How can a small protein grip a surface where long, charged side chains surround a few greasy ones? It has to bury the nonpolar groups while leaving the charges either paired or in water. Here a nanobody faces that problem on a largely helical site of a nuclease from Hyphomicrobiales.

Target: MNWKPISAAFLSVLSAVVYTHDASAGSCTAVARGACVIDGDTITVNRERIRIANVDAPEISRPKCDAERRLGLVAKRRLAELLAAGEPVIKRGDPDSGRIKDRYGRTLATITVNGKDVGEALISEMLARPWGGKRRSWCE

Starting nanobody: QVQLVESGGALVQPGGSLRLSCAASGFTFGILIARWYRQAPGKEREWVAGMFVESGSTSYEDSVKGRFTISRDDARNTVYLQMNSLKPEDTAVYYCNVETDDQYWGQGTQVTVSS

A model of the two together, with the target as the first chain:
Amino acid sequence: MNWKPISAAFLSVLSAVVYTHDASAGSCTAVARGACVIDGDTITVNRERIRIANVDAPEISRPKCDAERRLGLVAKRRLAELLAAGEPVIKRGDPDSGRIKDRYGRTLATITVNGKDVGEALISEMLARPWGGKRRSWCE
Amino acid sequence: QVQLVESGGALVQPGGSLRLSCAASGFTFGILIARWYRQAPGKEREWVAGMFVESGSTSYEDSVKGRFTISRDDARNTVYLQMNSLKPEDTAVYYCNVETDDQYWGQGTQVTVSS
């Protein structure tokens, strides 16, 4: 169930917007069809903020340590690659709770590309953890 | 420049043990994650085990928990997979993988569990 990375040349060109992209933990990585990846578990699609329900990814904006920031950036890049590999299918709602929105107003959803859940792909690559209701440190 | 070299794959009997090694060299950025994957004939490559390098925290795929142990030797820049109680279903090519700001793969080592 491993996702193949998109050709580095094409992905590099997309992210090479790039010289301004550099340092901002808050910037998003554009992918096709109006989607933009904010971090390893959050995207926007046509201004809708979507939180991927089944995962918890390392933080980029307020990391607890440098390793968490680096892992978060890797998870963000990998999520963008997964979403670009085909047509994303977004199923809104948290399958565990049935909730549509979290307490911050983000849409809870699962996302598949080519029939494969992107959250599960990140978990299998250790770039996210299953969301189990509690957060675990990435710094221990 | 960067290299990952796996070794230790062999033919073993069911119930046997084997230790795989993955020697890493040429890295200029710290490794974040060391991982083992495997690919059985006709199957997709699957994650087996991993270690967050800074914390030493480990994680395992359910079918290998309690049988396989990932570890490392920092002095030798080597990651290990100790495989105990081997089953025919563990037959695969085993790949070492590391994450820095990019991913790197070894060439793989064949493990065959057969009577």

Structures and outcomes are all computed, with each effect judged from a model's assessment of the interface and nothing measured in a lab. Residues are numbered sequentially along each chain, not by an antibody scheme. Every swap is made in the binder, on the best design so far, called the template.

## Positions 35, 50, 52 and 55

What does R35→T + G50→T + F52→Q + S55→Q do? R35 hydrogen-bonds to the backbone of target E125. In CDR2, G50 grazes target M126, F52 rests against target L71, M126 and W138, and S55 meets target E140.

Result: The predicted effect is negative. In a different pose, T50 meets target E125 and M126, but T35 has no steady partner and Q52 keeps only M126. Lost nonpolar contact and the missing hydrogen bond may both contribute.

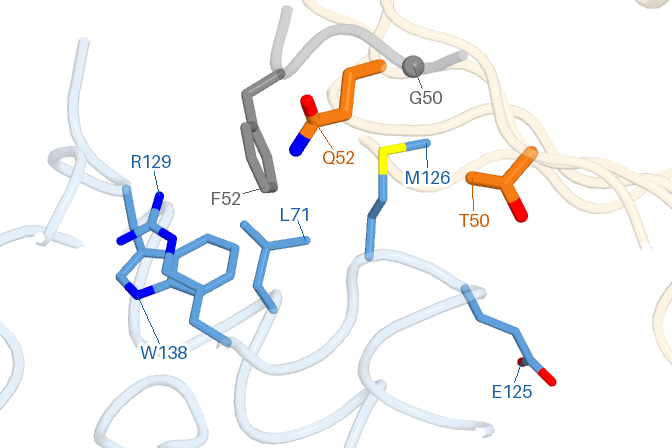
F52→Q and G50→T near target L71, M126 and W138, with old side chains gray, new ones orange and target residues blue. Each close-up shows one of several predicted models, with close polar atoms joined by dashes; the text counts only contacts that most of the models share.

## Positions 33 and 103

How does I33→F + Q103→R fare? I33, in CDR1, lies against target L71 and M126, while Q103, in CDR3, brushes target E125.

Result: The pair is computed to be strongly unfavorable, and the model finds no convincing placement. The ring may crowd its neighbors, or the added positive charge may suit this arginine-rich site poorly.

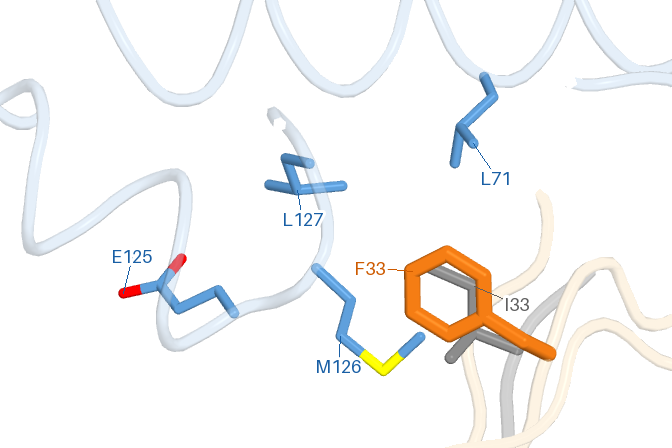
I33→F beside target L71, M126 and L127.

## Positions 32 and 51

What about L32→E + M51→Y? L32 leans on target R70 and L71, and M51 just reaches target M126.

Result: The predicted effect is strongly negative, with no reliable pose. Putting a carboxylate against a leucine is plausibly costly, though the tyrosine could share the blame.

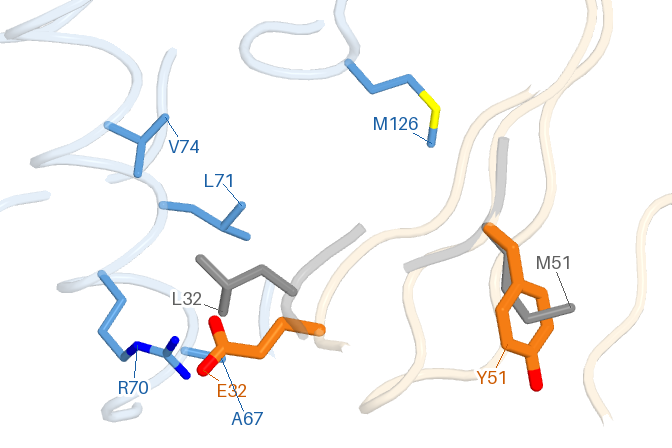
L32→E and M51→Y, laid onto the template's pose, near target R70, L71 and M126.

## Position 100

T100, in CDR3, only skims target R70 and V74. What follows from T100→N?

Result: This swap is computed to be unfavorable. N100 hydrogen-bonds to target R70 and the pose shifts. The new bond does not explain the decline, but it shows that an added contact need not improve the whole interface.

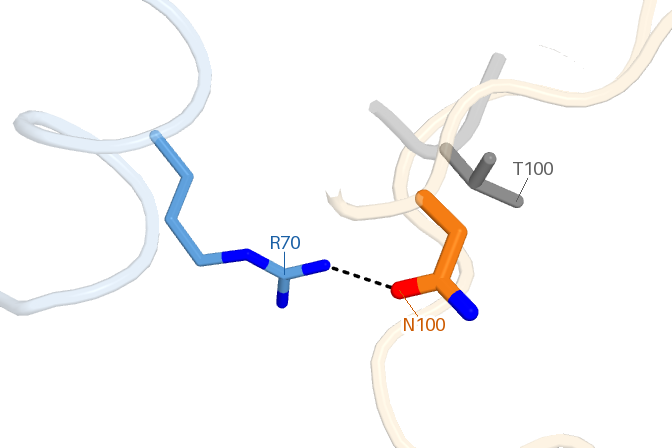
T100→N beside target R70.

## Positions 51, 52, 54 and 55

How does CDR2 respond to M51→V + F52→D + E54→I + S55→R? F52 covers target L71, M126 and W138, and S55 meets target E140. M51 and E54 lightly touch target M126 and A67, respectively.

Result: The predicted effect is negative, and the binder's placement becomes uncertain. An aspartate facing a nonpolar patch is a likely cause, though it is not tested alone.

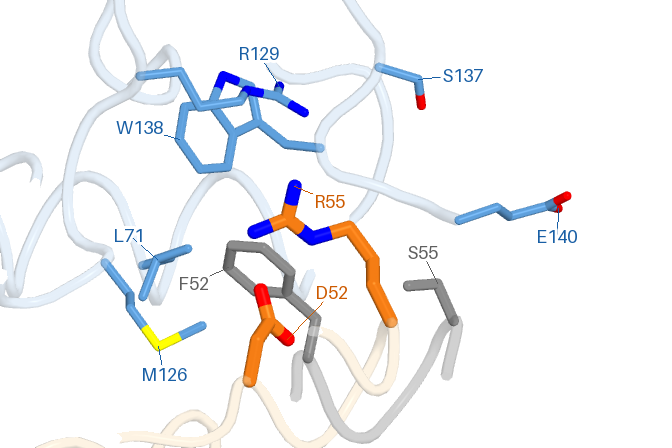
S55→R and F52→D near target L71, M126, W138 and E140.

## Position 52

What happens with F52→L alone, where the ring contacts target L71, M126 and W138?

Result: The swap is computed to be favorable and enters the template. L52 keeps the same partners in a shifted pose. Binder I33 gains target L127 and binder E54 gains target C139, while binder W47 leaves target M126. A smaller side chain that is still greasy may let the loops settle more closely.

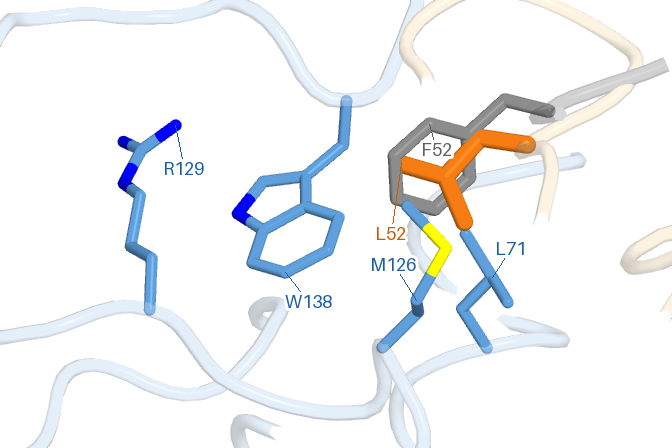
F52→L among target L71, M126 and W138.

## Position 32

L32 now sits against target A67, R70 and L71. Does the isomeric swap L32→I matter?

Result: Its predicted effect is negative. I32 loses target A67, and binder D101 loses its salt bridge to target R70 and backbone hydrogen bond with target R77. Binder E44 gains a salt bridge to target K116. Branching nearer the backbone probably alters the fit enough to disturb CDR3.

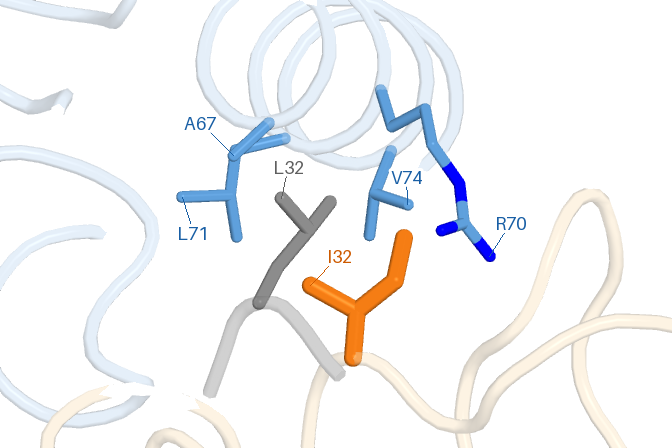
L32→I beside target A67, R70 and L71.

## Positions 52, 54, 55 and 102

What comes of L52→P + E54→H + S55→T + D102→P? L52 contacts target L71, M126 and W138, E54 meets target A67 and C139, S55 meets target E140, and D102 grazes target R77.

Result: The set is computed to be strongly unfavorable. P52 keeps only target M126, H54 keeps only target A67, and binder D101 loses its bonds to target R70 and R77. Prolines restrict the backbone and may distort both loops.

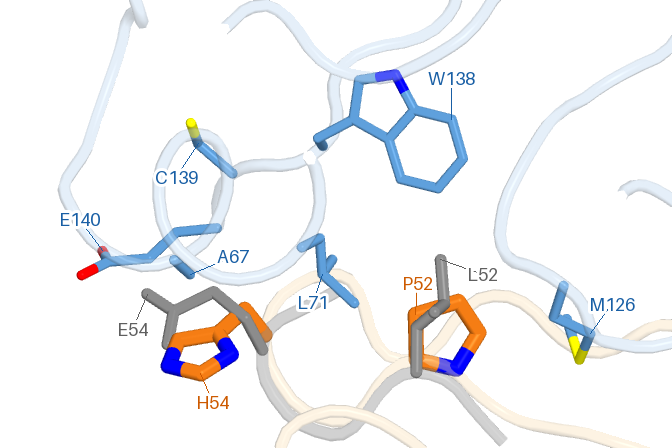
E54→H and L52→P near target A67, L71, M126 and W138.

## Positions 29 and 101

F29 brushes target R70, while D101 forms a salt bridge with that arginine and a backbone hydrogen bond with target R77. What will F29→D + D101→E do?

Result: The predicted effect is positive, and both swaps carry forward. E101 keeps those bonds and also lies against target R70 and V74, while binder T100 gains a backbone hydrogen bond with R70. D29 remains peripheral. Longer reach at 101 and extra negative charge near the arginines could each help.

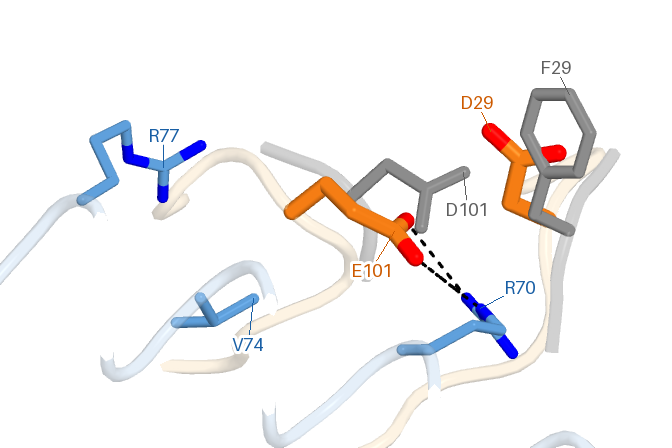
D101→E and F29→D near target R70, V74 and R77.

## Positions 30, 35, 51 and 57

How does G30→Q + R35→E + M51→P + S57→M turn out? The backbone of G30 hydrogen-bonds to target R70, and R35 bonds to the backbone of target E125. M51 and S57 skim target M126, with S57 also near target R129.

Result: A large negative effect is predicted, without a trustworthy pose. Glutamate cannot donate arginine's hydrogen bond, and proline may disrupt the start of CDR2, but the causes cannot be separated.

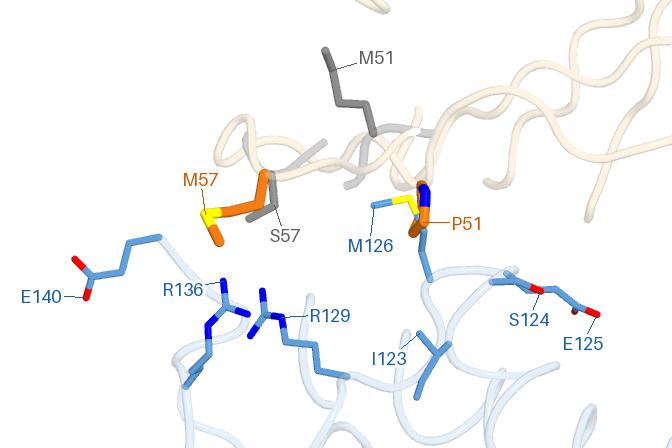
S57→M and M51→P, laid onto the template's pose, near target M126 and R129.

## Positions 54 and 101

What if two acids are shortened, with E54→D + E101→D? E54 contacts target A67 and C139, while E101 bonds to target R70 and R77 and rests on V74.

Result: Shortening both is computed to be unfavorable. D54 only grazes the target. D101 keeps its bonds but loses the close packing, and binder T100 loses its hydrogen bond. In this pose the extra methylene groups seem useful.

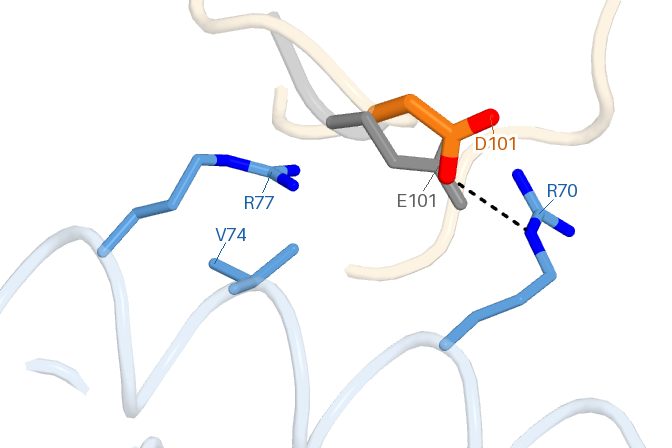
E101→D beside target R70, V74 and R77.

## Positions 51 and 54

M51 is at the fringe of target M126, and E54 meets target A67 and C139. What does M51→V + E54→Y bring?

Result: The predicted effect is neutral, so the template stays. Y54 adds contact with target L71 and W138 and hydrogen-bonds to the W138 backbone. However, binder L32 loses target A67 and binder I33 loses target L127, so gains and losses may cancel.

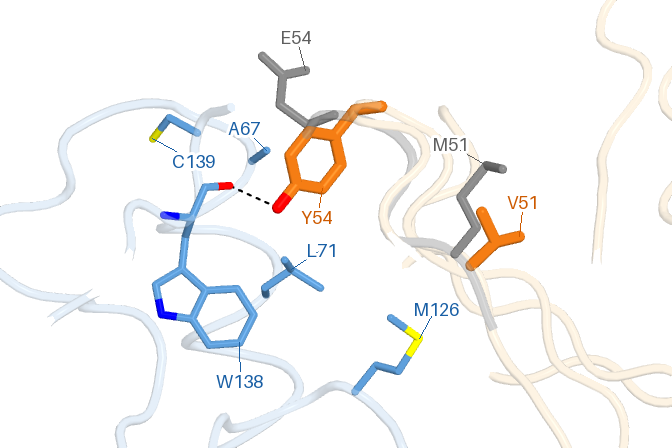
E54→Y and M51→V near target A67, L71, W138 and C139.

## Positions 30 and 33

How does CDR1 take G30→V + I33→W? G30 offers its backbone to target R70, and I33 nestles against target L71, M126 and L127.

Result: The pair is computed to be strongly unfavorable. The pose shifts, V30 loses steady contact, and W33 trades target L71 for E125. Binder L32 also leaves L71, and binder E101 approaches the like charge of target D66. The added bulk probably pushes CDR1 out of place.

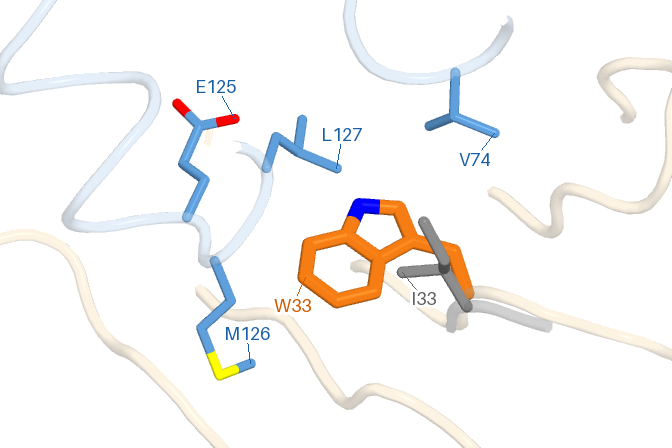
I33→W near target E125, M126 and L127, with the old binder laid onto the new pose.

## Positions 29, 54, 57 and 101

What about D29→F + E54→D + S57→K + E101→D? D29 and E101 both face target R70, with E101 also engaging V74 and R77. E54 meets target A67 and C139, and S57 skims target M126 and R129.

Result: The predicted effect is strongly negative. In a shifted pose, all four new residues make only glancing contact, and the salt bridge from 101 disappears. Losing an acid while adding a lysine may weaken attraction to the target's arginines.

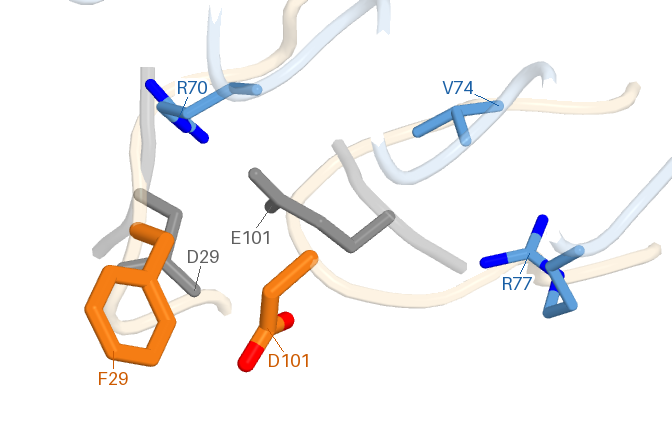
E101→D and D29→F near target R70, V74 and R77.

## Position 30

G30 reaches target R70 through its backbone. What does G30→S change?

Result: The computed effect is negligible, and the template is kept. S30 retains the backbone bond and adds a side-chain hydrogen bond to target R70. Serine fits, but an exposed bond may gain little over bonding to water.

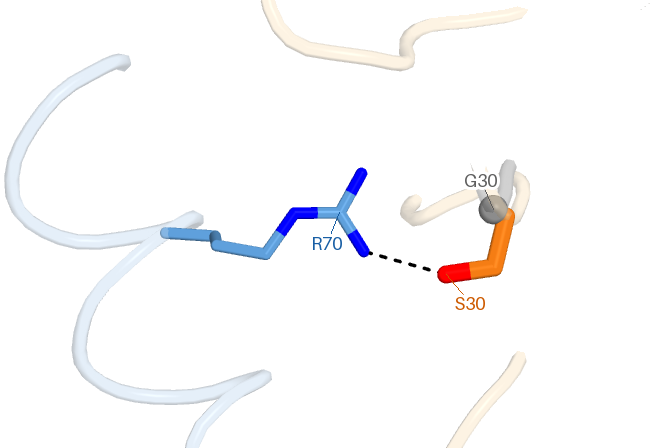
G30→S beside target R70.

## Position 32 again

How does L32→Y fare, given that the leucine contacts target A67, R70 and L71?

Result: It is computed to be strongly unfavorable, and the model cannot dock the binder with confidence. Together with the isoleucine candidate, this suggests that leucine's particular size and shape matter here.

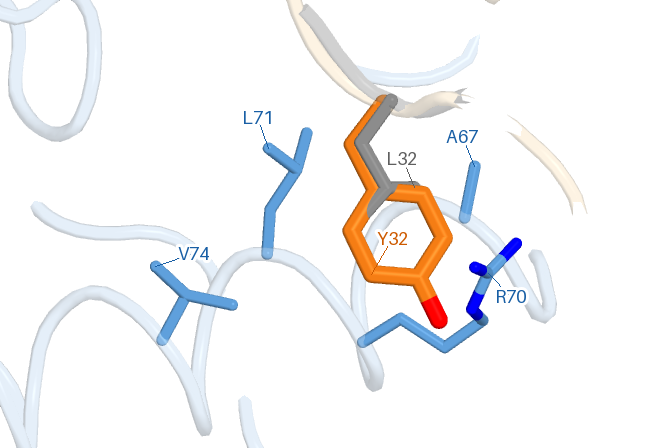
L32→Y, laid onto the template's pose, near target A67, R70 and L71.

## Positions 30, 33, 57 and 101

What does G30→S + I33→L + S57→R + E101→D do? G30 bonds to target R70, I33 contacts target L71, M126 and L127, and S57 skims target M126 and R129. E101 engages target R70, V74 and R77.

Result: The predicted effect is positive, and all four swaps carry forward. The pose shifts, and D101 forms salt bridges with target R69 and R70. S30 bonds to target R70 and R57 lies along target M126, while L33 keeps only light contact. Binder S59 gains a hydrogen bond to the backbone of target S124. Since serine alone is neutral and E101→D also appears in losing candidates, the benefit probably depends on the combination and its new pose.

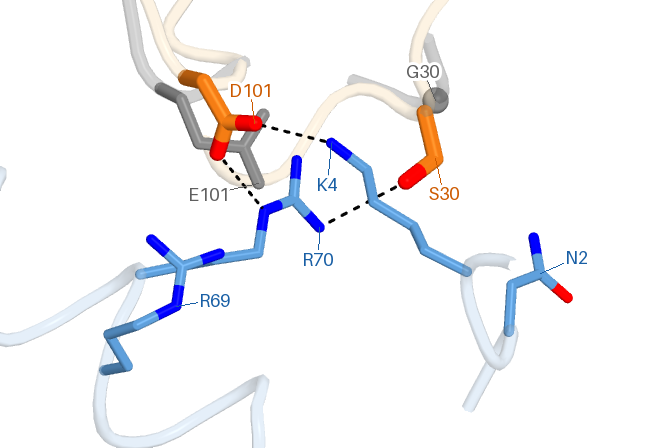
E101→D and G30→S near target R69 and R70, with the old binder laid onto the new pose.

## What the target wants

This last candidate is the best overall. Its interface is confidently modelled and predicted to be far better than the starting one. It carries F29→D + G30→S + I33→L + F52→L + S57→R, with 101 back to aspartate.

Final nanobody: QVQLVESGGALVQPGGSLRLSCAASGFTDSILLARWYRQAPGKEREWVAGMLVESGRTSYEDSVKGRFTISRDDARNTVYLQMNSLKPEDTAVYYCNVETDDQYWGQGTQVTVSS

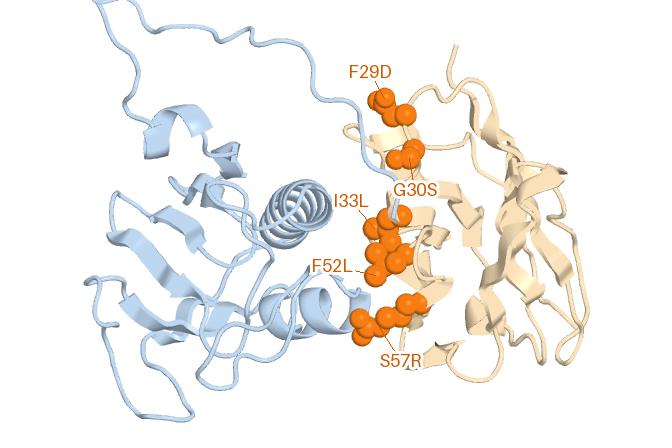
The whole final complex, with the target pale blue, the binder pale orange and side chains that differ from the start as orange spheres.

The predictions favor acidic CDR3 residues facing the target's arginines: binder D101 pairs with target R69 and R70, and binder E99 with target R77. The better acid length at 101 seems to depend on the pose. Glycine or serine at binder position 30 preserves a backbone bond to target R70.

They also favor moderately sized aliphatic side chains on the nonpolar patch: leucine at binder position 32 against target R70 and L71, leucine at 52 against target M126, and leucine or isoleucine at 33. Binder W47, R57 and S59 cover the target's S124 to M126 stretch, and binder Q103 hydrogen-bonds to target E81. One possible weakness remains in binder R35, which ends up near the like charge of target R78.

The predictions argue against isoleucine or tyrosine at binder position 32 and asparagine at 100. Aromatics at 33, polar residues at 52 and prolines in the loops also look best avoided, although those appear only alongside other swaps.